Engineer: The target is a bacterial anti-sigma factor antagonist: MQIQDRKVDDILVVQPLEKRIDASVATEFKGKMVDWINTGSTRIVLDLSNVDFIDSSGLGAIVSSLKTIGNNGDLVISGIKETVMSLFRLTRMNRVFQIFSSEQEAIQALSKR
The starting antibody Fv is: VH: QVQLVQSGAEVRKPGASVTVSCKTSGYTFKDSFIVWVRQAPGQGLEWMGVIFPGEDIEYFAQKFKGRVTLTRDTSTSTVFMELSSLRSDDTAIYYCARIVLEFDSDGYIKIQEFWGQGTLVTVSS VL: DIVMTQSPLSLPVTPGEAASISCRSSQSLSESEEKVDLDWYLQKPGQSPQLLIYLEKNRYTGVPHRFSGSGSGTEFTLKISRVEAEDVGVYYCMQIFGDPTFGQGTKVEIK

Co-folded model of the target and the binder:
């Protein structure tokens, strides 16, 4: 699974390069997120702008990452496409996650906290 | 066949708590979402909340925050809804519904939605 | 909360006639016109609710083509092109844009 990551101050920006976050990559994705969180990167922007499709396993990996952060940080989402947003609405995850239209808006929101 | 079986009818006094169970079968418990909806006698439907049992994450309608608790038991594939500080206007049929996402060969999302039979909770003094 | 207002509240129909149920929201149910956060449910007498239409226009599995959803902004319609006896029950719209809320219901019955 190809993922770009970069830091803006103490904020980690994670951008999957895969078009699909599904059962084939969900375990690897969760593992990378857990590793970042456990090594101190607990304020995260997940940029989904390259992602066309997420299945139940992919959604579970994203939700699991939020649970791993707990009260010790923030996980927000940016760049979500309408097909993926439909999944979030149907599962009510659009009410659980804070979602931004752009990576820059998400970074600005976390910077003010 | 997918079935949601709810616990039986309950009678409570004002101020008490009630727990309604919702047992699921036929799908992996971790890959589903359980929604709770109630319906007062002769009234419309009211959405209460949702639980993602695999990660034990929930979201509640504002009206019910502080009074509703959603929990799960993965070993029995059962979700529980507890409503506390009961009032007479909590008298209703309580439904659980399981939302399952399926993906077709082109990767588009299909929804499957399965409802429990309902549980009557009567709150009377 | 977003208030959903249905009309009519009671709709007697003759089998084979068309039926139309309106639902109006207190605010827009979409950020774009491509996806509308509105579902339609049917509750037949003595039964649990069942999903008919999700995200305004998508028929749930097994729902006949005589059911269709339309609308935009704050005004939405469920149409039944030819009502059959099995279509009797109470129809609800539900928005999922905010915390989910239902309309008050439209009772469809054979006259």
């Amino acid at each position: 699974m190809q993922i770009q990551d970069r830091k803006v101050d103490d904020i980690l920006v994670v951008q999957p390069l895969e078009k699909r976050i599904d059962a084939s990559v969900a375990t690897e994705f969760k593992g990378k997120m857990v590793d970042w969180i456990n090594t101190g990167s607990t304020r995260i922007v997940l940029d989904l702008s390259n992602v066309d499709f997420i299945d139940s396993s992919g959604l579970g990996a994203i939700v699991s990452s939020l649970k791993t952060i707990g009260n010790n940080g923030d996980l927000v989402i940016s760049g979500i496409k309408e097909t993926v947003m439909s999944l979030f609405r149907l599962t009510r995850m659009n009410r659980v996650f804070q979602i931004f239209s752009s990576e820059q808006e998400a970074i600005q929101a976390l910077s003010k906290r | 066949q997918v079935q949601l079986v709810q616990s039986g009818a309950e009678v409570r006094k004002p101020g008490a708590s009630v727990t309604v169970s919702c047992k699921t079968s036929g799908y992996t418990f971790k890959d589903s979402f359980i929604v709770w909806v109630r319906q007062a006698p002769g009234q419309g439907l009211e959405w209460m909340g949702v639980i993602f049992p695999g990660e034990d994450i929930e979201y509640f309608a504002q009206k019910f925050k502080g009074r509703v608790t959603l929990t799960r038991d993965t070993s029995t594939s059962t979700v529980f809804m507890e409503l506390s500080s009961l009032r007479s206007d909590d008298t209703a049929i309580y439904y659980c519904a399981r939302i399952v996402l399926e993906f077709d060969s082109d990767g588009y999302i299909k929804i499957q939605e399965f409802w429990g039979q309902g549980t009557l909770v009567t709150v009377s003094s | 909360d977003i208030v959903m207002t249905q009309s009519p509240l009671s709709l007697p129909v003759t089998p084979g006639e068309a039926a139309s149920i309106s639902c109006r929201s207190s605010q827009s149910l979409s950020e774009s016109e491509e996806k509308v956060d509105l579902d339609w449910y049917l509750q037949k007498p003595g039964q649990s609710p069942q999903l008919l239409i999700y995200l305004e226009k998508n028929r749930y599995t097994g729902v006949p083509h005589r059911f269709s959803g339309s609308g935009s902004g704050t005004e939405f319609t469920l149409k039944i092109s030819r009502v059959e006896a099995e279509d009797v029950g109470v129809y609800y719209c539900m928005q999922i844009f905010g915390d989910p809320t239902f309309g008050q219901g439209t009772k469809v019955e054979i006259k």
Where does it sit?

Analyst: On the target's helices around V63 and L90, and its loops around F53 and R92. Antibody residues are marked HC or LC for heavy or light chain, numbered sequentially along each. All structures and binding outcomes here are computed, with no lab measurement. Each trial modifies the template, the best design so far.

Engineer: Would HC F33K/I57M be preferred over the starting template?

Analyst: No, the template is predicted to bind far better. HC F33 rests against target L59 and T91, and HC I57 against target V63. The variant has no reliable placement. Putting a charge in this largely nonpolar patch may be costly, though either change could be responsible.

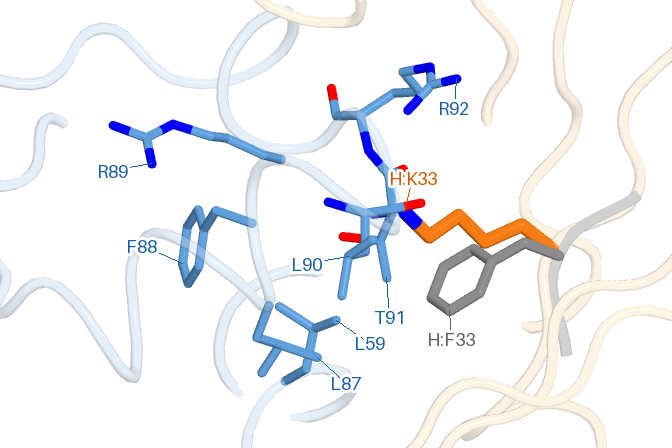
HC F33K overlaid on the template's pose near target L59 and T91, with the old side chain gray, the new orange and the target blue. In every panel, a dashed line is a polar contact in that particular model; the text follows the consensus of the predictions, so the two can differ.

Engineer: Does HC Y59E/LC D99M strengthen the hold on the target?

Analyst: No, predicted binding gets far weaker. Both original residues meet target R95, HC Y59 by packing and LC D99 through a salt bridge. Methionine cannot supply that charge, and no dependable pose emerges.

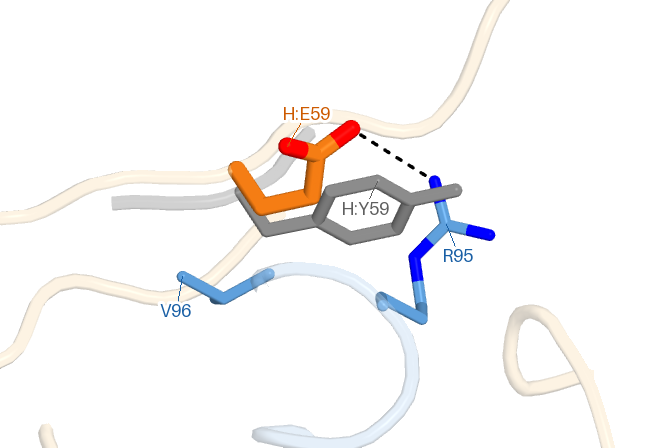
HC Y59E beside target R95 and V96.

Engineer: Does HC F52I make this a better binder?

Analyst: No, it is predicted to be about the same, so the template stays. The CDR-H2 phenylalanine covers target G60 and V63, whereas isoleucine touches target T91 and nearby contacts shuffle. An aromatic ring seems dispensable here.

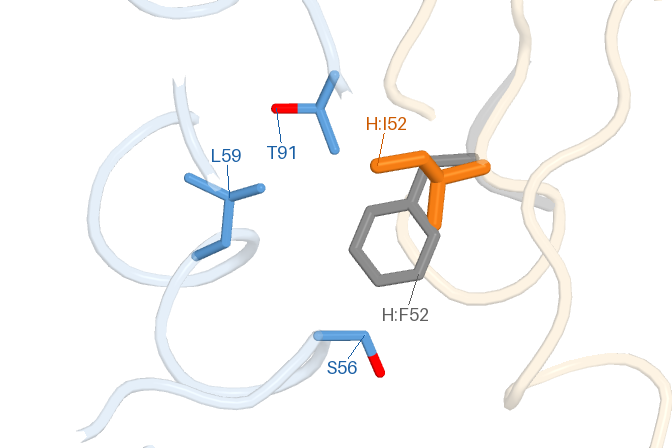
HC F52I near target L59 and T91, with the old binder overlaid on the new pose.

Engineer: Would HC F52Y/Y59R be preferred?

Analyst: No, the prediction strongly favors the template and leaves the variant's position uncertain. Tyrosine adds a hydroxyl where HC F52 meets target G60 and V63, while arginine brings positive charge where HC Y59 meets target R95. Either might be unwelcome.

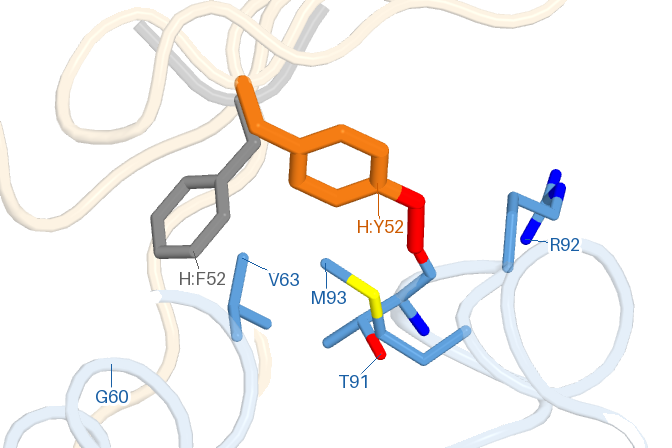
HC F52Y near target G60, V63 and M93.

Engineer: Does HC D56N/LC D99P strengthen binding?

Analyst: No, modelled binding is far weaker, with no trustworthy pose. HC D56 only grazes target K67, so I suspect the LC change, which removes the charge paired with target R95 and may distort CDR-L3.

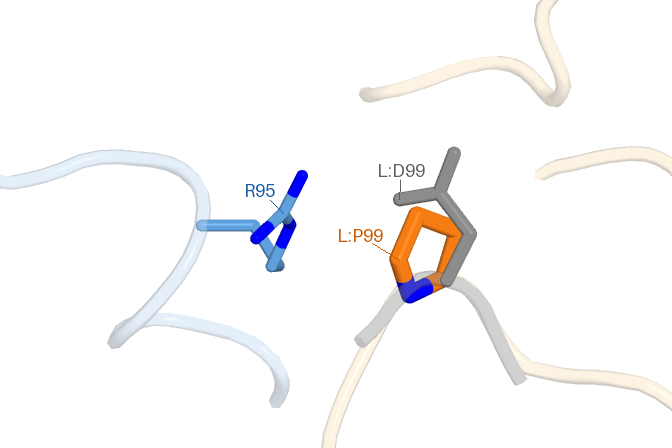
LC D99P beside target R95.

Engineer: Is HC F52L/D56W a better binder?

Analyst: No, a worse one in the prediction. HC L52 keeps target V63 but loses G60. HC W56 finds no lasting partner where aspartate brushed target K67, so its bulk apparently buys nothing.

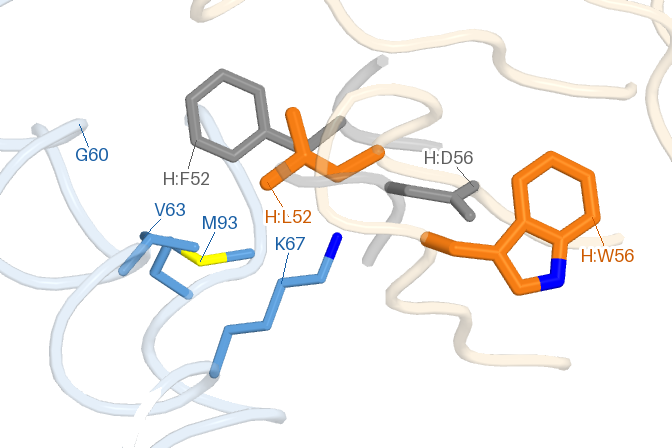
HC F52L/D56W near target G60, V63 and K67.

Engineer: Would HC G107R/LC D99N be preferred?

Analyst: No, the template is expected to bind better. In CDR-H3, a glycine that skims target R20 and F53 becomes a positive charge close to R20. The LC salt bridge to target R95 becomes a hydrogen bond, and CDR-H3 loses packing with target I54 and L87. Both changes plausibly worsen the electrostatics.

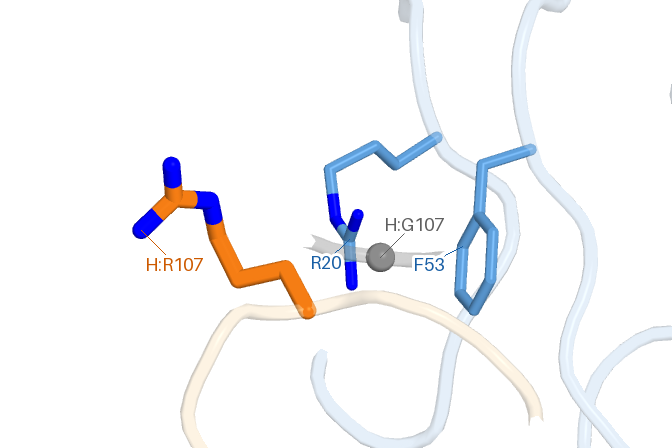
HC G107R beside target R20 and F53.

Engineer: Does LC D99G strengthen the hold?

Analyst: No, predicted binding falls sharply and the pose becomes uncertain. This change stands alone, so it shows that the position matters, most likely through aspartate's salt bridge with target R95.

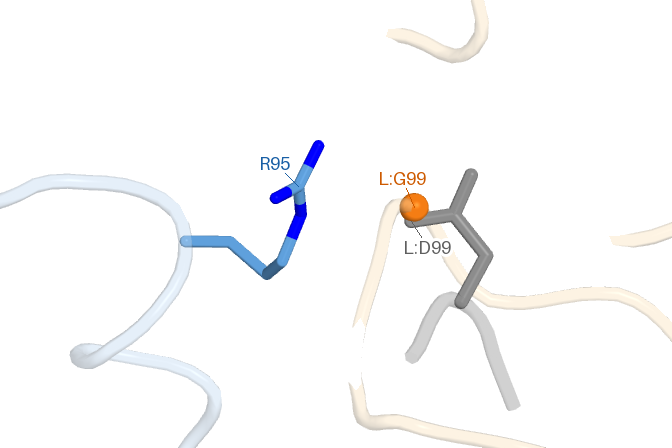
LC D99G beside target R95.

Engineer: Does HC I57P/Y59D make a better binder?

Analyst: No, a much worse one by prediction, with no convincing placement. It replaces the side chains lying against target V63 and R95, and proline may also strain CDR-H2.

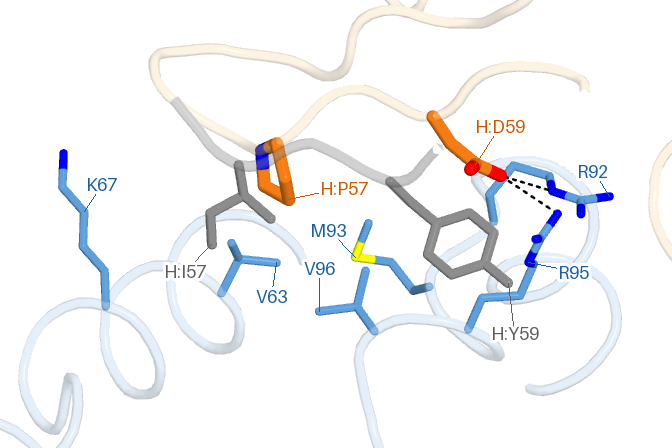
HC I57P/Y59D near target V63, R95 and V96.

Engineer: Would HC G107D be preferred?

Analyst: Yes, it is predicted to bind better and becomes the template. Where glycine hardly reached the target, aspartate forms a salt bridge with R20 and leans on F53. Meanwhile, HC E55 trades a backbone hydrogen bond with target K67 for a hydrogen bond with S64. Complementing R20's charge probably explains the gain, which also fits the arginine result.

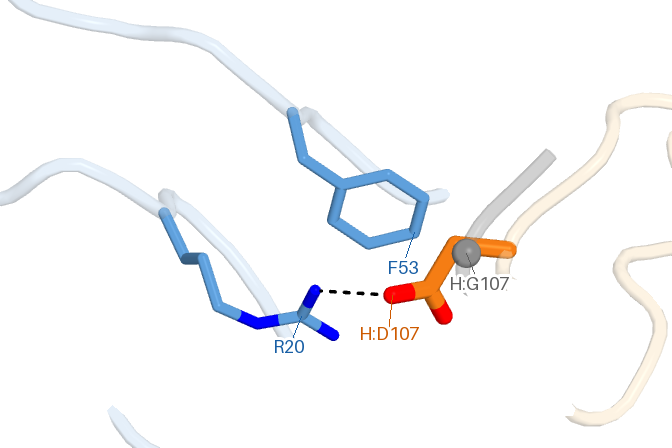
HC G107D beside target R20 and F53.

Engineer: Does HC K30L/LC K35I strengthen binding?

Analyst: No, predicted binding stays roughly where it was, and the template stands. HC position 30 has no persistent target contact either way. LC K35 lightly touches target E82, S86 and R89, while isoleucine settles against E82 and T83. HC D31 gains hydrogen bonds to target S56 and S57, but the new contacts bring no clear benefit.

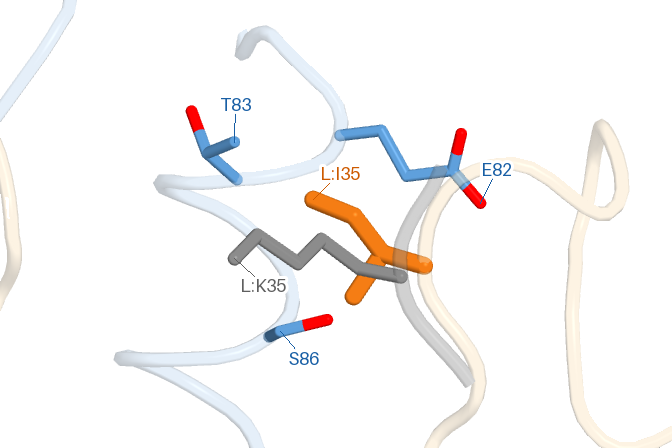
LC K35I near target E82, T83 and S86, with the old binder overlaid on the new pose.

Engineer: Does LC D37Y/F97W make a better binder?

Analyst: Yes, a far better one in the prediction, and it is the new template. In CDR-L1, Y37 gives up aspartate's salt bridge with target R89, but lies against S86 and R89 and hydrogen-bonds to E82. In CDR-L3, F97 only skirted target N94 and R95, whereas W97 presses against R89 and makes backbone hydrogen bonds with R89 and N94. Large aromatics with polar groups seem to suit this surface, though neither change can take the credit alone.

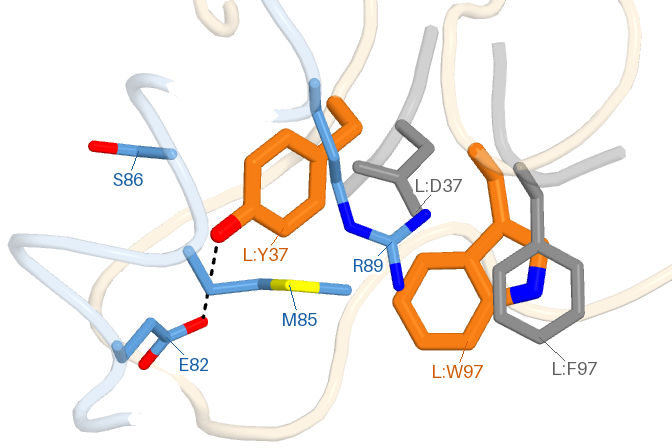
LC D37Y/F97W around target E82, S86 and R89.

Engineer: Would HC E55V/LC E31D be preferred?

Analyst: No, neither design is predicted to bind better, so the template stays. HC V55 keeps glutamate's contacts with target V63 and S64 and adds K67. LC D31 touches target E82 but still puts like charges together. Neighboring contacts come and go, perhaps cancelling out.

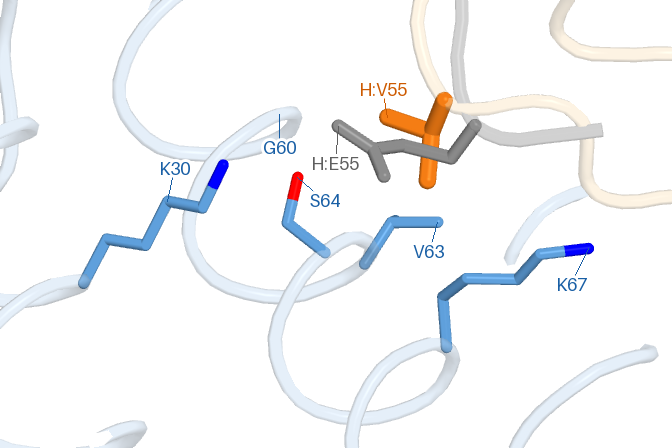
HC E55V near target V63, S64 and K67.

Engineer: Does HC D107E/LC S32L strengthen the hold?

Analyst: No, modelled binding gets weaker. HC E107 preserves the salt bridge with target R20 and the contact with F53. LC L32 loses serine's hydrogen bond to target E82 and finds no stable replacement. That is the likelier cause, although glutamate's extra length could matter.

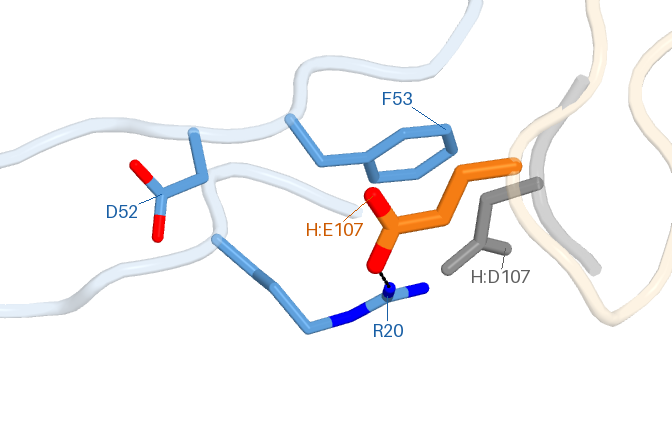
HC D107E near target R20 and F53.

Engineer: Is LC L55E/I96L a better binder?

Analyst: No, it is predicted to be far worse. Both original LC residues lie against target L90. LC E55 still does, putting a charge against a hydrophobic side chain, while LC L96 leaves target R89 and L90 for R92. HC F33 also loses target L59 and M93, suggesting the disturbance spreads across the interface.

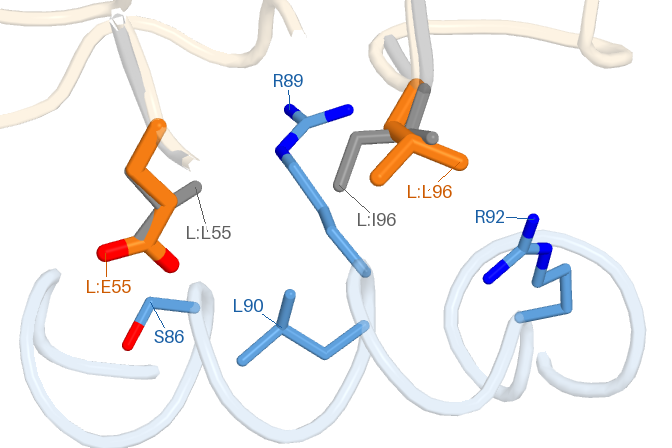
LC L55E/I96L around target R89, L90 and R92.

Engineer: Would HC I57R/I109Y be preferred?

Analyst: No, the template is expected to bind far better. HC I57 touches target V63, K67 and V96, but arginine keeps only V63 and adds L66. HC D56 loses its backbone hydrogen bond with target K67, and HC R72 ends up near that lysine. HC Y109 retains isoleucine's contacts with target L87 and L90 and adds a hydrogen bond to S86, so the new positive charge is the stronger suspect.

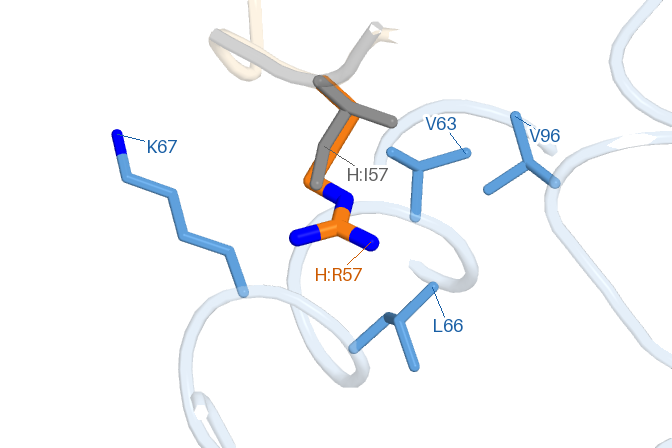
HC I57R near target V63, L66, K67 and V96.

Engineer: Does LC D99I strengthen binding?

Analyst: No, predicted binding is far weaker, and the variant cannot be placed reliably. Isoleucine cannot pair with target R95. Among replacements here, only asparagine, which still hydrogen-bonds to R95, keeps a credible pose.

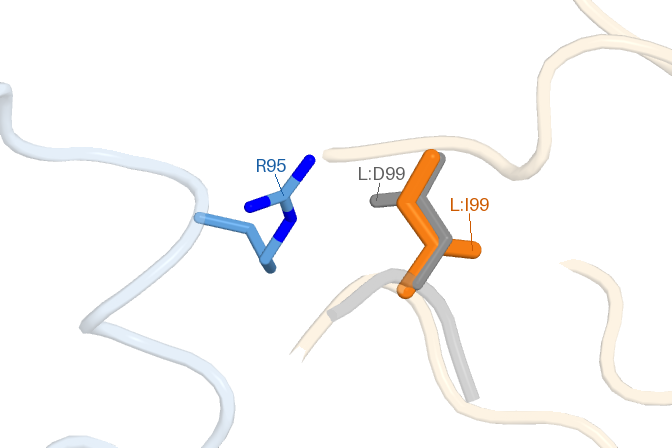
LC D99I overlaid on the template's pose beside target R95.

Engineer: Which design comes out best overall?

Analyst: The one carrying HC G107D and LC D37Y/F97W, predicted to bind far better than the start, with a confidently modelled interface: VH: QVQLVQSGAEVRKPGASVTVSCKTSGYTFKDSFIVWVRQAPGQGLEWMGVIFPGEDIEYFAQKFKGRVTLTRDTSTSTVFMELSSLRSDDTAIYYCARIVLEFDSDDYIKIQEFWGQGTLVTVSS VL: DIVMTQSPLSLPVTPGEAASISCRSSQSLSESEEKVYLDWYLQKPGQSPQLLIYLEKNRYTGVPHRFSGSGSGTEFTLKISRVEAEDVGVYYCMQIWGDPTFGQGTKVEIK

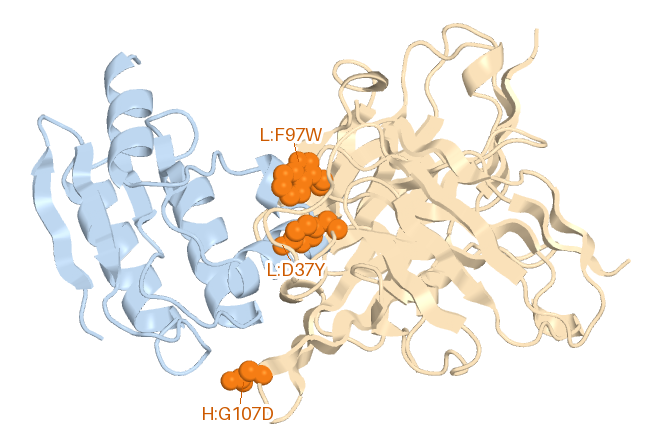
The final complex, with the target pale blue, the binder pale orange and the changed side chains as orange spheres.

Engineer: What does this target want from a binder?

Analyst: The predictions favor acidic partners for two target arginines: aspartate at LC 99 for R95 and at HC 107 for R20. Single changes support both. Around target R89, they favor LC Y37 and W97 together, combining broad packing with hydrogen bonds, even at the cost of a salt bridge.

With less certainty, since these changes come in pairs, they favor keeping hydrophobic HC F33 and I57 against target L59 and V63, and LC L55 and I96 against target L90. The same goes for aromatic HC Y59 beside target R95 and the LC S32 hydrogen bond to target E82. HC 52 tolerates isoleucine, and HC 30 and 55 and LC 31 and 35 appear to allow some variation.

The predictions argue against removing the charge at LC 99, placing positive charge near target R20 or K67, and putting charged side chains into the hydrophobic contacts.